The target is FliJ, a helical protein of the bacterial flagellar export apparatus. Its site is built from helices and combines a long stretch of aliphatic and aromatic side chains with a number of charged ones. The binder is a 94-residue minibinder that meets this surface with two helices.

Target sequence: MAKFMYKMQNILEIKYKLENQAKTNYANARAKLNEEQAKLRALLEKQMCYENKMRSLMSSRLDIIEIKVCKSAIEKTKSDIKHQILQTSVAERNLEQARIKLYEVMNDRKIHEKLKENAFEDFMKELNAQESKEIDELVSYTYGKAR

Starting design: SGGGKGERERRKRRKLRLLRKFYKLLQMFEALLIRLIRQLREELAAQLAQAKSPAERARIIADIGGLIAIAEQDLRDNQELMRRVQEKMAATAS

Here is the predicted structure of the unmutated complex.
Amino acid sequence: MAKFMYKMQNILEIKYKLENQAKTNYANARAKLNEEQAKLRALLEKQMCYENKMRSLMSSRLDIIEIKVCKSAIEKTKSDIKHQILQTSVAERNLEQARIKLYEVMNDRKIHEKLKENAFEDFMKELNAQESKEIDELVSYTYGKAR
Amino acid sequence: SGGGKGERERRKRRKLRLLRKFYKLLQMFEALLIRLIRQLREELAAQLAQAKSPAERARIIADIGGLIAIAEQDLRDNQELMRRVQEKMAATAS
């Protein structure tokens, strides 16, 4: 009897390990998304700075070389933004996949807990009330001998 | 009248009902073990895909492989008990 409860608890502990790993993976995916979003935000700020500088240079018309350099920087920043948007989207997809996995693992663990607490415990109460030695030996034999 | 026969038949029916409940519990636990083994194999594959060295691969195989072996043995034990419970139900019904 105690060994069957130990086996059920042992399997439940493995499910908790999987759940904790999924929680860690989810936290890591969230941190990665925050990182990629910060990079995108920094590039958007950089773009704004160059566009403001271009507006100032065009208003003064002081130096064609400075205007050409600034235009080149704007185009590079636009390219960097396009790449970063893709990287951020990948991080978003990875976060969603990690969230789905965590939800699945948590539900599987909850199902196992319900089986242990409701189905098995109710069976054991009925078994004890019936005083069936034959069935009690079946329960004890398999789980007692298995470890 | 059949007081002794009625009591024996009532005890037989209660035993069969309890055996059927036990079998259903074993079926539910079997399903949980099958699902756990699938989850562990998916996790093994995912971690091996991200492993950076042969030493890391070996550690992942040993750790998750050990958990799979435990769950697979428990599944075999559960299936054998299901067979024994079926035999007891047949013997009790006859």

All structures and effects on binding described here come from computation rather than laboratory measurement. Each trial mutates the working design, meaning the best variant so far, and is compared with it.

## Trial 1: Position 22

Mutating phenylalanine 22 to aspartate is predicted to be very harmful, and the starting design stays. From the binder's first helix, the ring rests against target Phe123 and Val139. With aspartate, the binder cannot be placed reliably, so its new contacts are unknown. A short, charged side chain probably both underfills this nonpolar patch and is costly to remove from water.

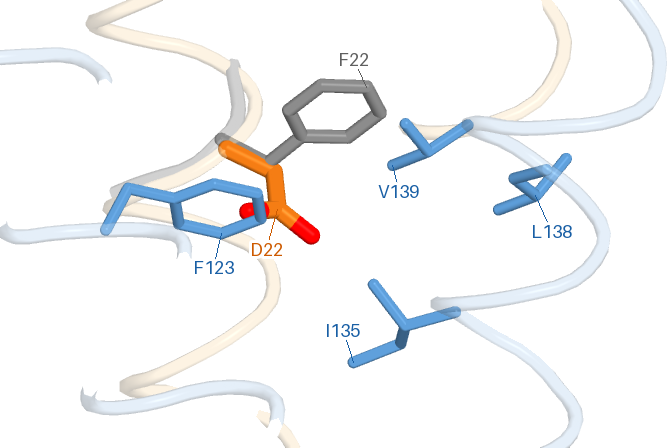
Phenylalanine 22 (gray) to aspartate (orange), with the variant overlaid on the earlier pose and target Phe123, Ile135, Leu138 and Val139 in blue. Here and below, any dashes link polar atoms that lie close in one sampled model; the text goes by what most predictions agree on, which may be fewer bonds.

## Trial 2: Position 15

The modelled interaction gets stronger on changing lysine 15 to leucine, and the mutation enters the working design. This first-helix position gives up a salt bridge to target Glu134 but still lies against that residue. Elsewhere, binder Phe22 gains target Met1 and Ile135, and binder Glu43 reaches target Leu18. The added packing may outweigh an ion pair that has to compete with water.

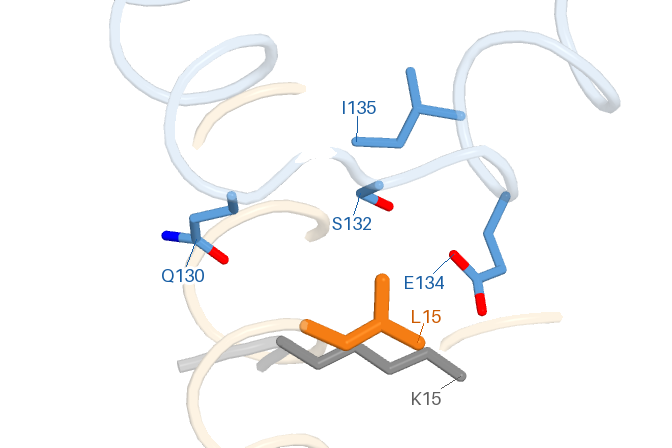
Lysine 15 to leucine, with target Gln130, Ser132, Glu134 and Ile135.

## Trial 3: Positions 5 and 74

Together, lysine 5 to arginine and aspartate 74 to threonine have a positive predicted effect, and both are carried forward. Position 5 makes no lasting target contact in either form. On the second helix, position 74 trades a salt bridge with target Lys7 for contact with target Ile11, which plausibly suits threonine's methyl group. Binder Glu43 gains a hydrogen bond to target Asn25, while several binder leucines lose contacts. Neither mutation is tested alone, so the credit belongs to the pair.

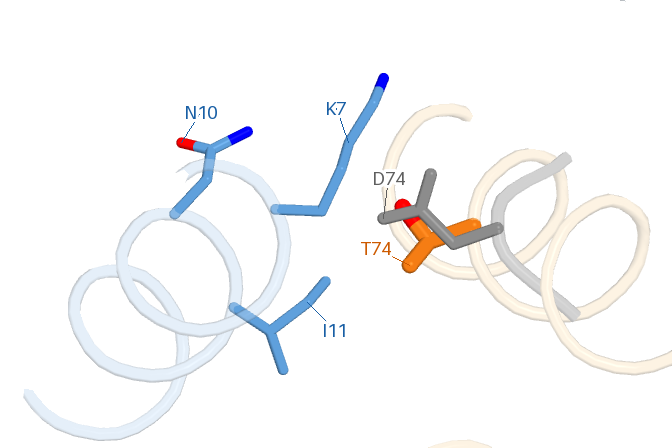
Aspartate 74 to threonine, with target Lys7, Asn10 and Ile11.

## Trial 4: Positions 19 and 77

Changing leucine 19 to valine and aspartate 77 to leucine is computed to be neutral, so neither is kept. The smaller valine still reaches target Ile135. Binder Asp77, by now paired with target Arg147, loses that salt bridge on becoming leucine, which stays against target Tyr143 and adds Ala146. The loss and gain may cancel.

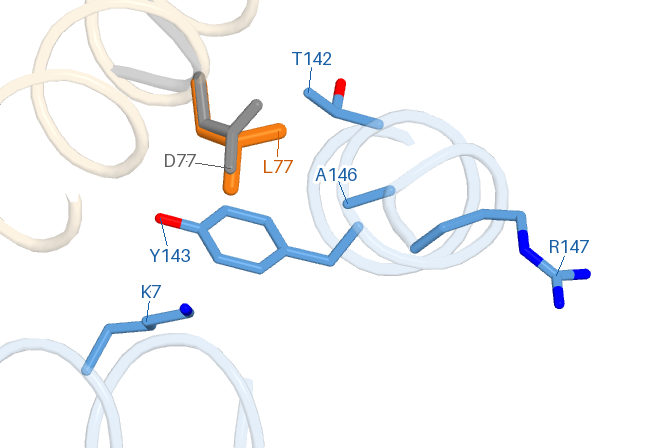
Aspartate 77 to leucine, near target Tyr143, Ala146 and Arg147.

## Trial 5: Positions 26 and 74

With leucine 26 to methionine and threonine 74 to methionine, the modelled interaction holds level, and the working design stands. Binder Met26 keeps target Phe4 and adds Phe120, while binder Met74 extends beyond target Ile11 to Phe4, Lys7 and Tyr143. Binder Arg14, Lys21 and Leu81 lose some packing, which may offset the longer reach.

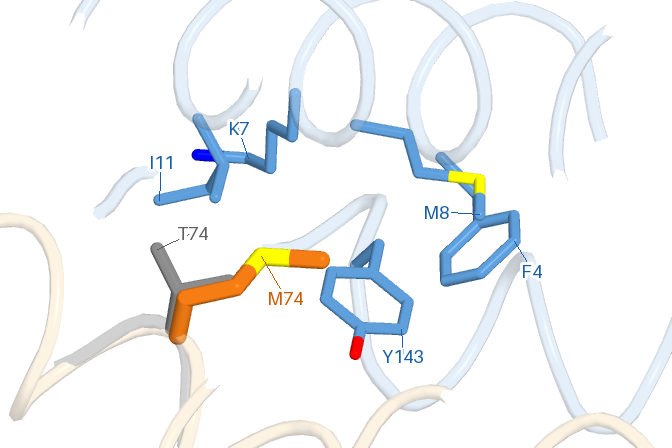
Threonine 74 to methionine, among target Phe4, Lys7, Met8, Ile11 and Tyr143.

## Trial 6: Position 85

Valine 85 to isoleucine is predicted to be harmless, with no gain to carry forward. Either side chain only grazes target Leu138 from the second helix, so the extra carbon seems to find little to do.

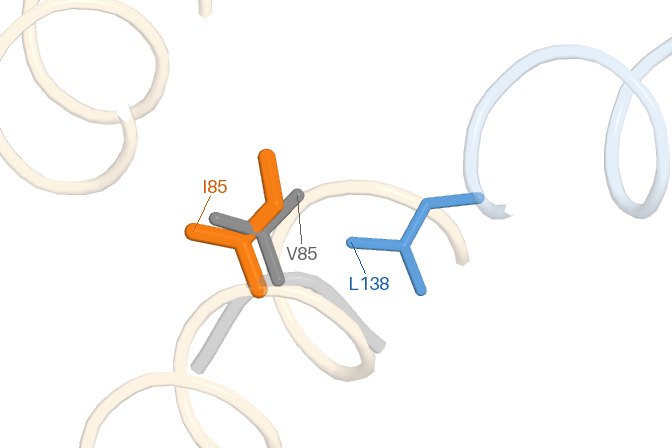
Valine 85 to isoleucine, beside target Leu138.

## Trial 7: Position 35

Changing arginine 35 to lysine leaves predicted binding about the same, and arginine stays. Lysine loses the close packing against target Asp108 but preserves the salt bridge. This suggests that charge matters more than shape at this first-helix position.

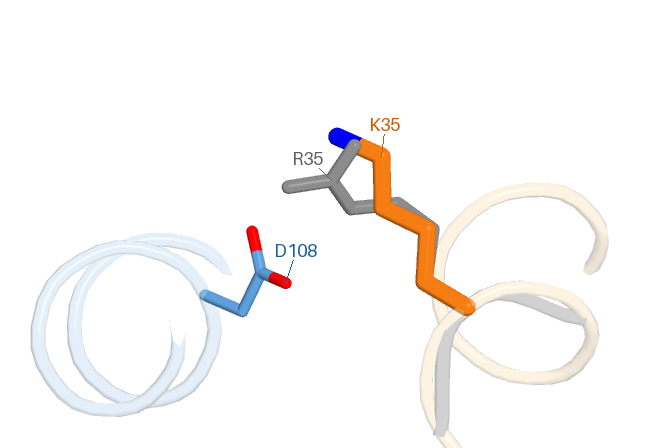
Arginine 35 to lysine, beside target Asp108.

## Trial 8: Position 19

The predicted effect of leucine 19 to phenylalanine is neutral, and leucine remains. The ring meets target Ile135, just as leucine and valine do. This spot appears to accept nonpolar side chains of quite different sizes.

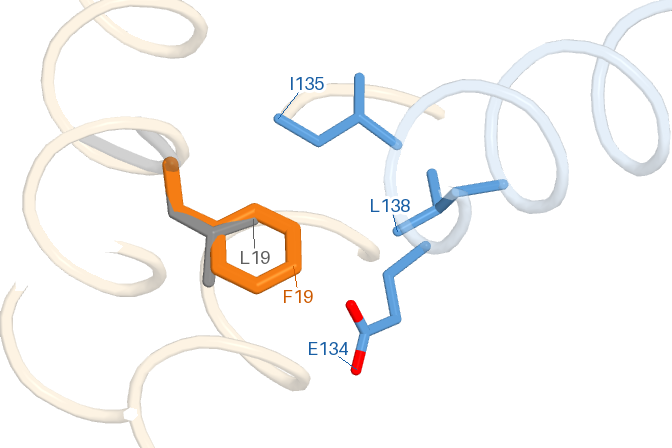
Leucine 19 to phenylalanine, with target Glu134, Ile135 and Leu138.

## Trial 9: Position 36

Leucine 36 to tryptophan is computed to make little difference and is not adopted. From the first helix, leucine touches target Ile14 and Lys15, and the larger indole also covers Ile11 and Leu18. However, binder Phe29 loses target Ile11, among other shifts, so the added bulk may mostly redistribute packing.

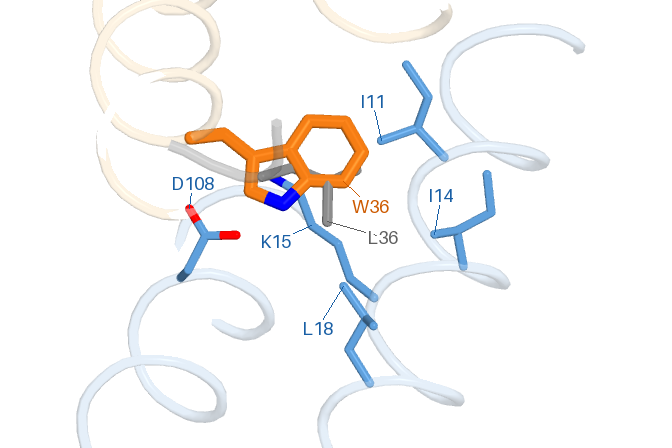
Leucine 36 to tryptophan, among target Ile11, Ile14, Lys15 and Leu18.

## Trial 10: Position 84

Mutating arginine 84 to isoleucine has no clear predicted effect, and the working design is unchanged. On the second helix, arginine lies against target Tyr141 and hydrogen bonds to Thr142, but sits near the like charge of Lys145. Isoleucine keeps target Tyr141 and adds Leu138. New packing and relief from repulsion may balance the lost hydrogen bond.

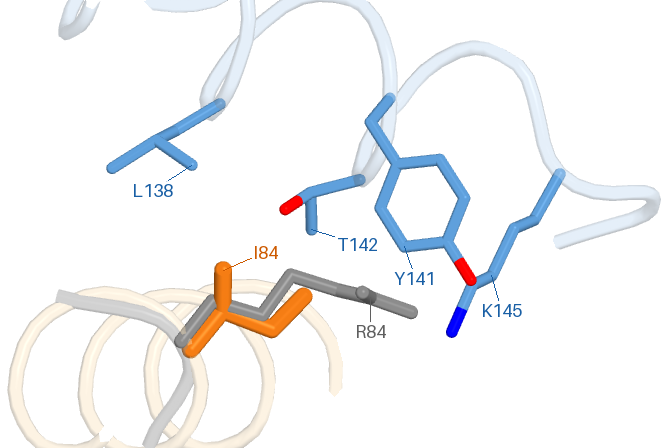
Arginine 84 to isoleucine, with target Leu138, Tyr141, Thr142 and Lys145.

## Trial 11: Positions 73 and 88

Glutamine 73 to glutamate with lysine 88 to asparagine is predicted to be harmless, though neither is retained. Position 73 shifts from brushing target Arg147 to brushing Lys7, and position 88 lets go of target Glu134 while holding Leu138. Both second-helix positions look peripheral.

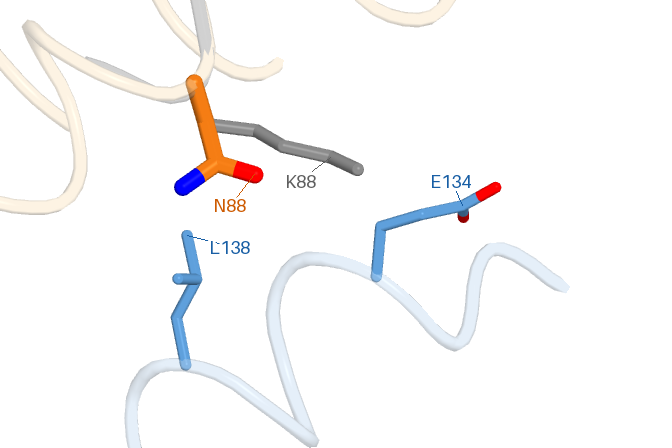
Lysine 88 to asparagine, near target Glu134 and Leu138.

## Trial 12: Position 35

The modelled interaction gets weaker on changing arginine 35 to methionine, so arginine stays. Methionine is long but uncharged, and it hardly reaches target Asp108. The salt bridge disappears, as do the hydrogen bonds from binder Gln39 to target Asp108 and from binder Glu43 to target Asn25. Since lysine is tolerated here, the missing positive charge is the likely cause.

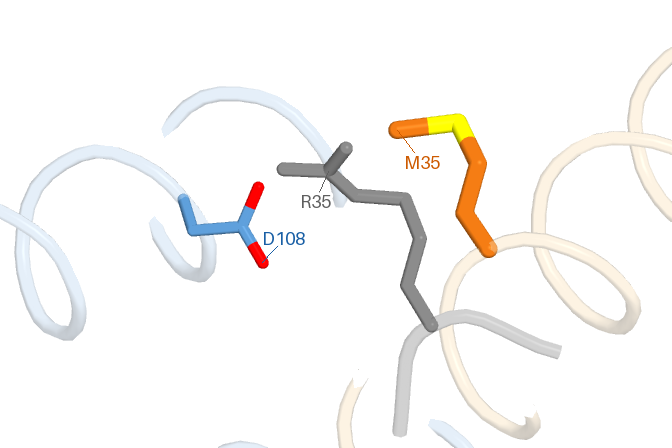
Arginine 35 to methionine, beside target Asp108.

## Trial 13: Position 43

Glutamate 43 to asparagine is computed to be neutral and is set aside. The shorter side chain still meets target Leu18 but loses Gln21 and the hydrogen bond to Asn25. These polar contacts, late in the first helix, apparently contribute little.

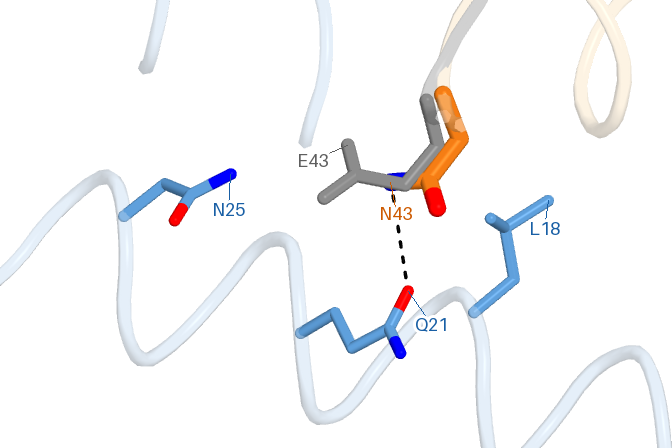
Glutamate 43 to asparagine, with target Leu18, Gln21 and Asn25.

## Trial 14: Positions 47 and 73

Predicted binding scarcely moves with glutamine 47 to arginine and glutamine 73 to glutamate, and both glutamines remain. Position 47 loses its hydrogen bond to target Gln21, while binder Glu73 forms a salt bridge with target Arg147. The two effects may cancel, or both may be small.

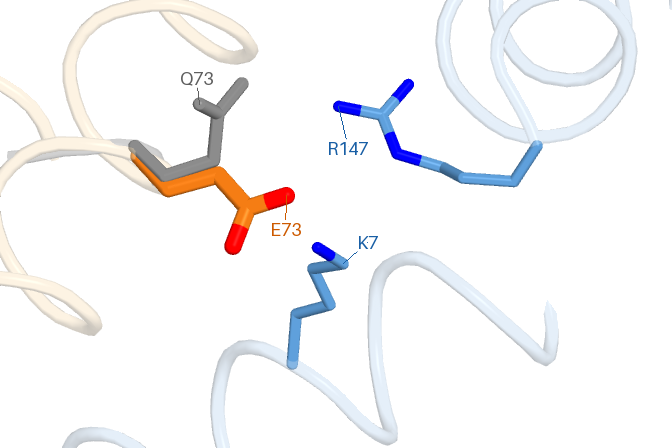
Glutamine 73 to glutamate, with target Lys7 and Arg147.

## Trial 15: Position 80

For glutamate 80 to threonine, the predicted effect is neutral, and the working design stands. Both side chains lean on target Thr142 from the second helix, a contact that seems not to need the negative charge.

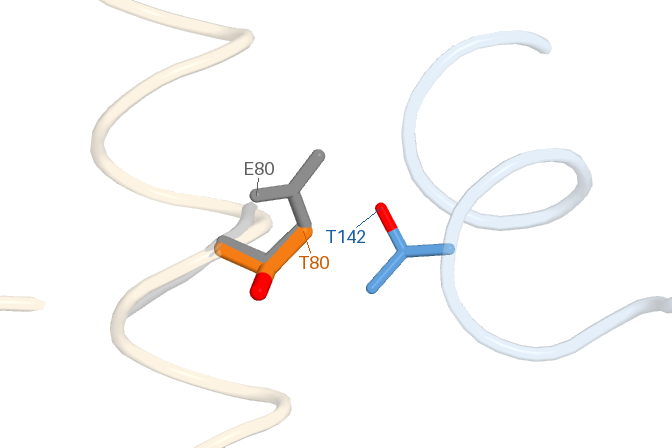
Glutamate 80 to threonine, beside target Thr142.

## Trial 16: Positions 67 and 78

Leucine 67 to aspartate and asparagine 78 to aspartate leave the modelled interaction about as strong, and neither is kept. Binder Asp67 stays against target Ile14 and forms a salt bridge with Lys17, as does binder Asp63. Position 78 only skims the target in either form. Having a charged partner nearby may explain why aspartate can stand in for this leucine.

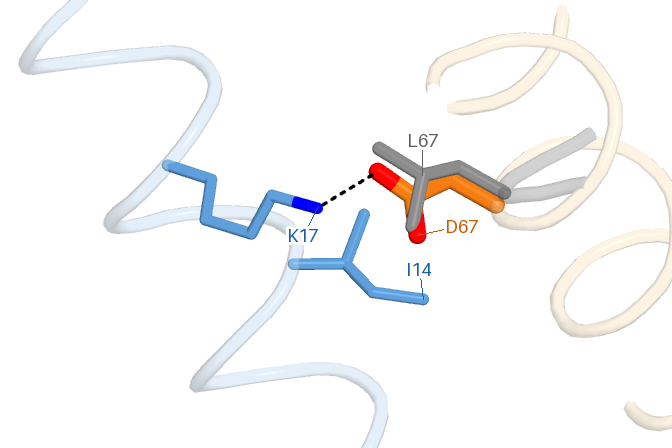
Leucine 67 to aspartate, near target Ile14 and Lys17.

## Trial 17: Position 15

Leucine 15 to phenylalanine is predicted to be harmless but no better, so leucine stays. The ring keeps target Glu134 and adds Ser132 and Ile135, while other contacts come and go. The contacts do not show why the wider coverage brings no benefit.

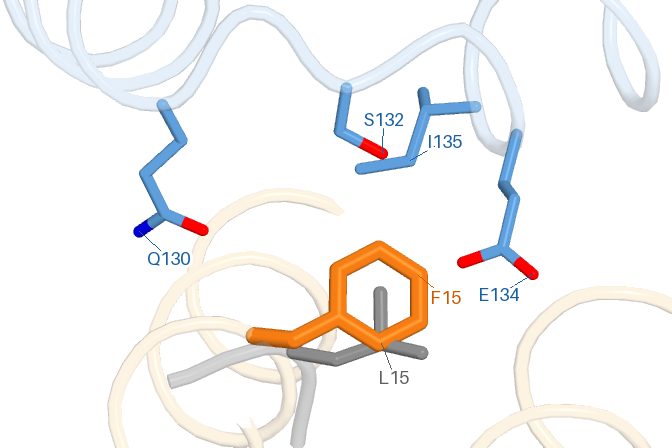
Leucine 15 to phenylalanine, with target Gln130, Ser132, Glu134 and Ile135.

## What the predictions favor

The best design overall is the one from trial 3, carrying lysine 5 to arginine, lysine 15 to leucine and aspartate 74 to threonine. Its interface is modelled with confidence, and its predicted interaction is far stronger than that of the starting design.

Final design: SGGGRGERERRKRRLLRLLRKFYKLLQMFEALLIRLIRQLREELAAQLAQAKSPAERARIIADIGGLIAIAEQTLRDNQELMRRVQEKMAATAS

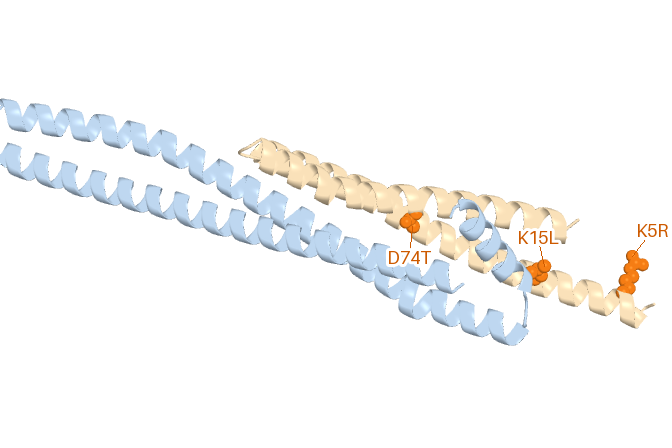
The whole final complex, with the target pale blue, the binder pale orange and the side chains that differ from the start as orange spheres.

The predictions favor a continuous nonpolar face on the binder's first helix. Binder Leu18, Phe22 and Leu25 gather around target Phe123, while binder Phe29, Leu33 and Leu36 cover the region of target Ile11 and Ile14. From the second helix, binder Leu81 meets target Phe4, Leu138 and Val139. The evidence for a large nonpolar side chain is strongest at position 22, whereas most of the others are supported by modelled contacts alone.

Charge is favored selectively. Binder position 35 does best with arginine or lysine opposite target Asp108, yet position 15 fares better with leucine or phenylalanine than with a salt-bridging lysine. The better designs also place an uncharged residue at position 74 against target Ile11, although that change is never isolated.

The changes to avoid, by these predictions, are aspartate at position 22 and loss of the positive charge at position 35. Extra bulk at positions 15, 19, 36 and 85 brings no computed gain, and the polar residues at 43, 80 and 84 appear replaceable.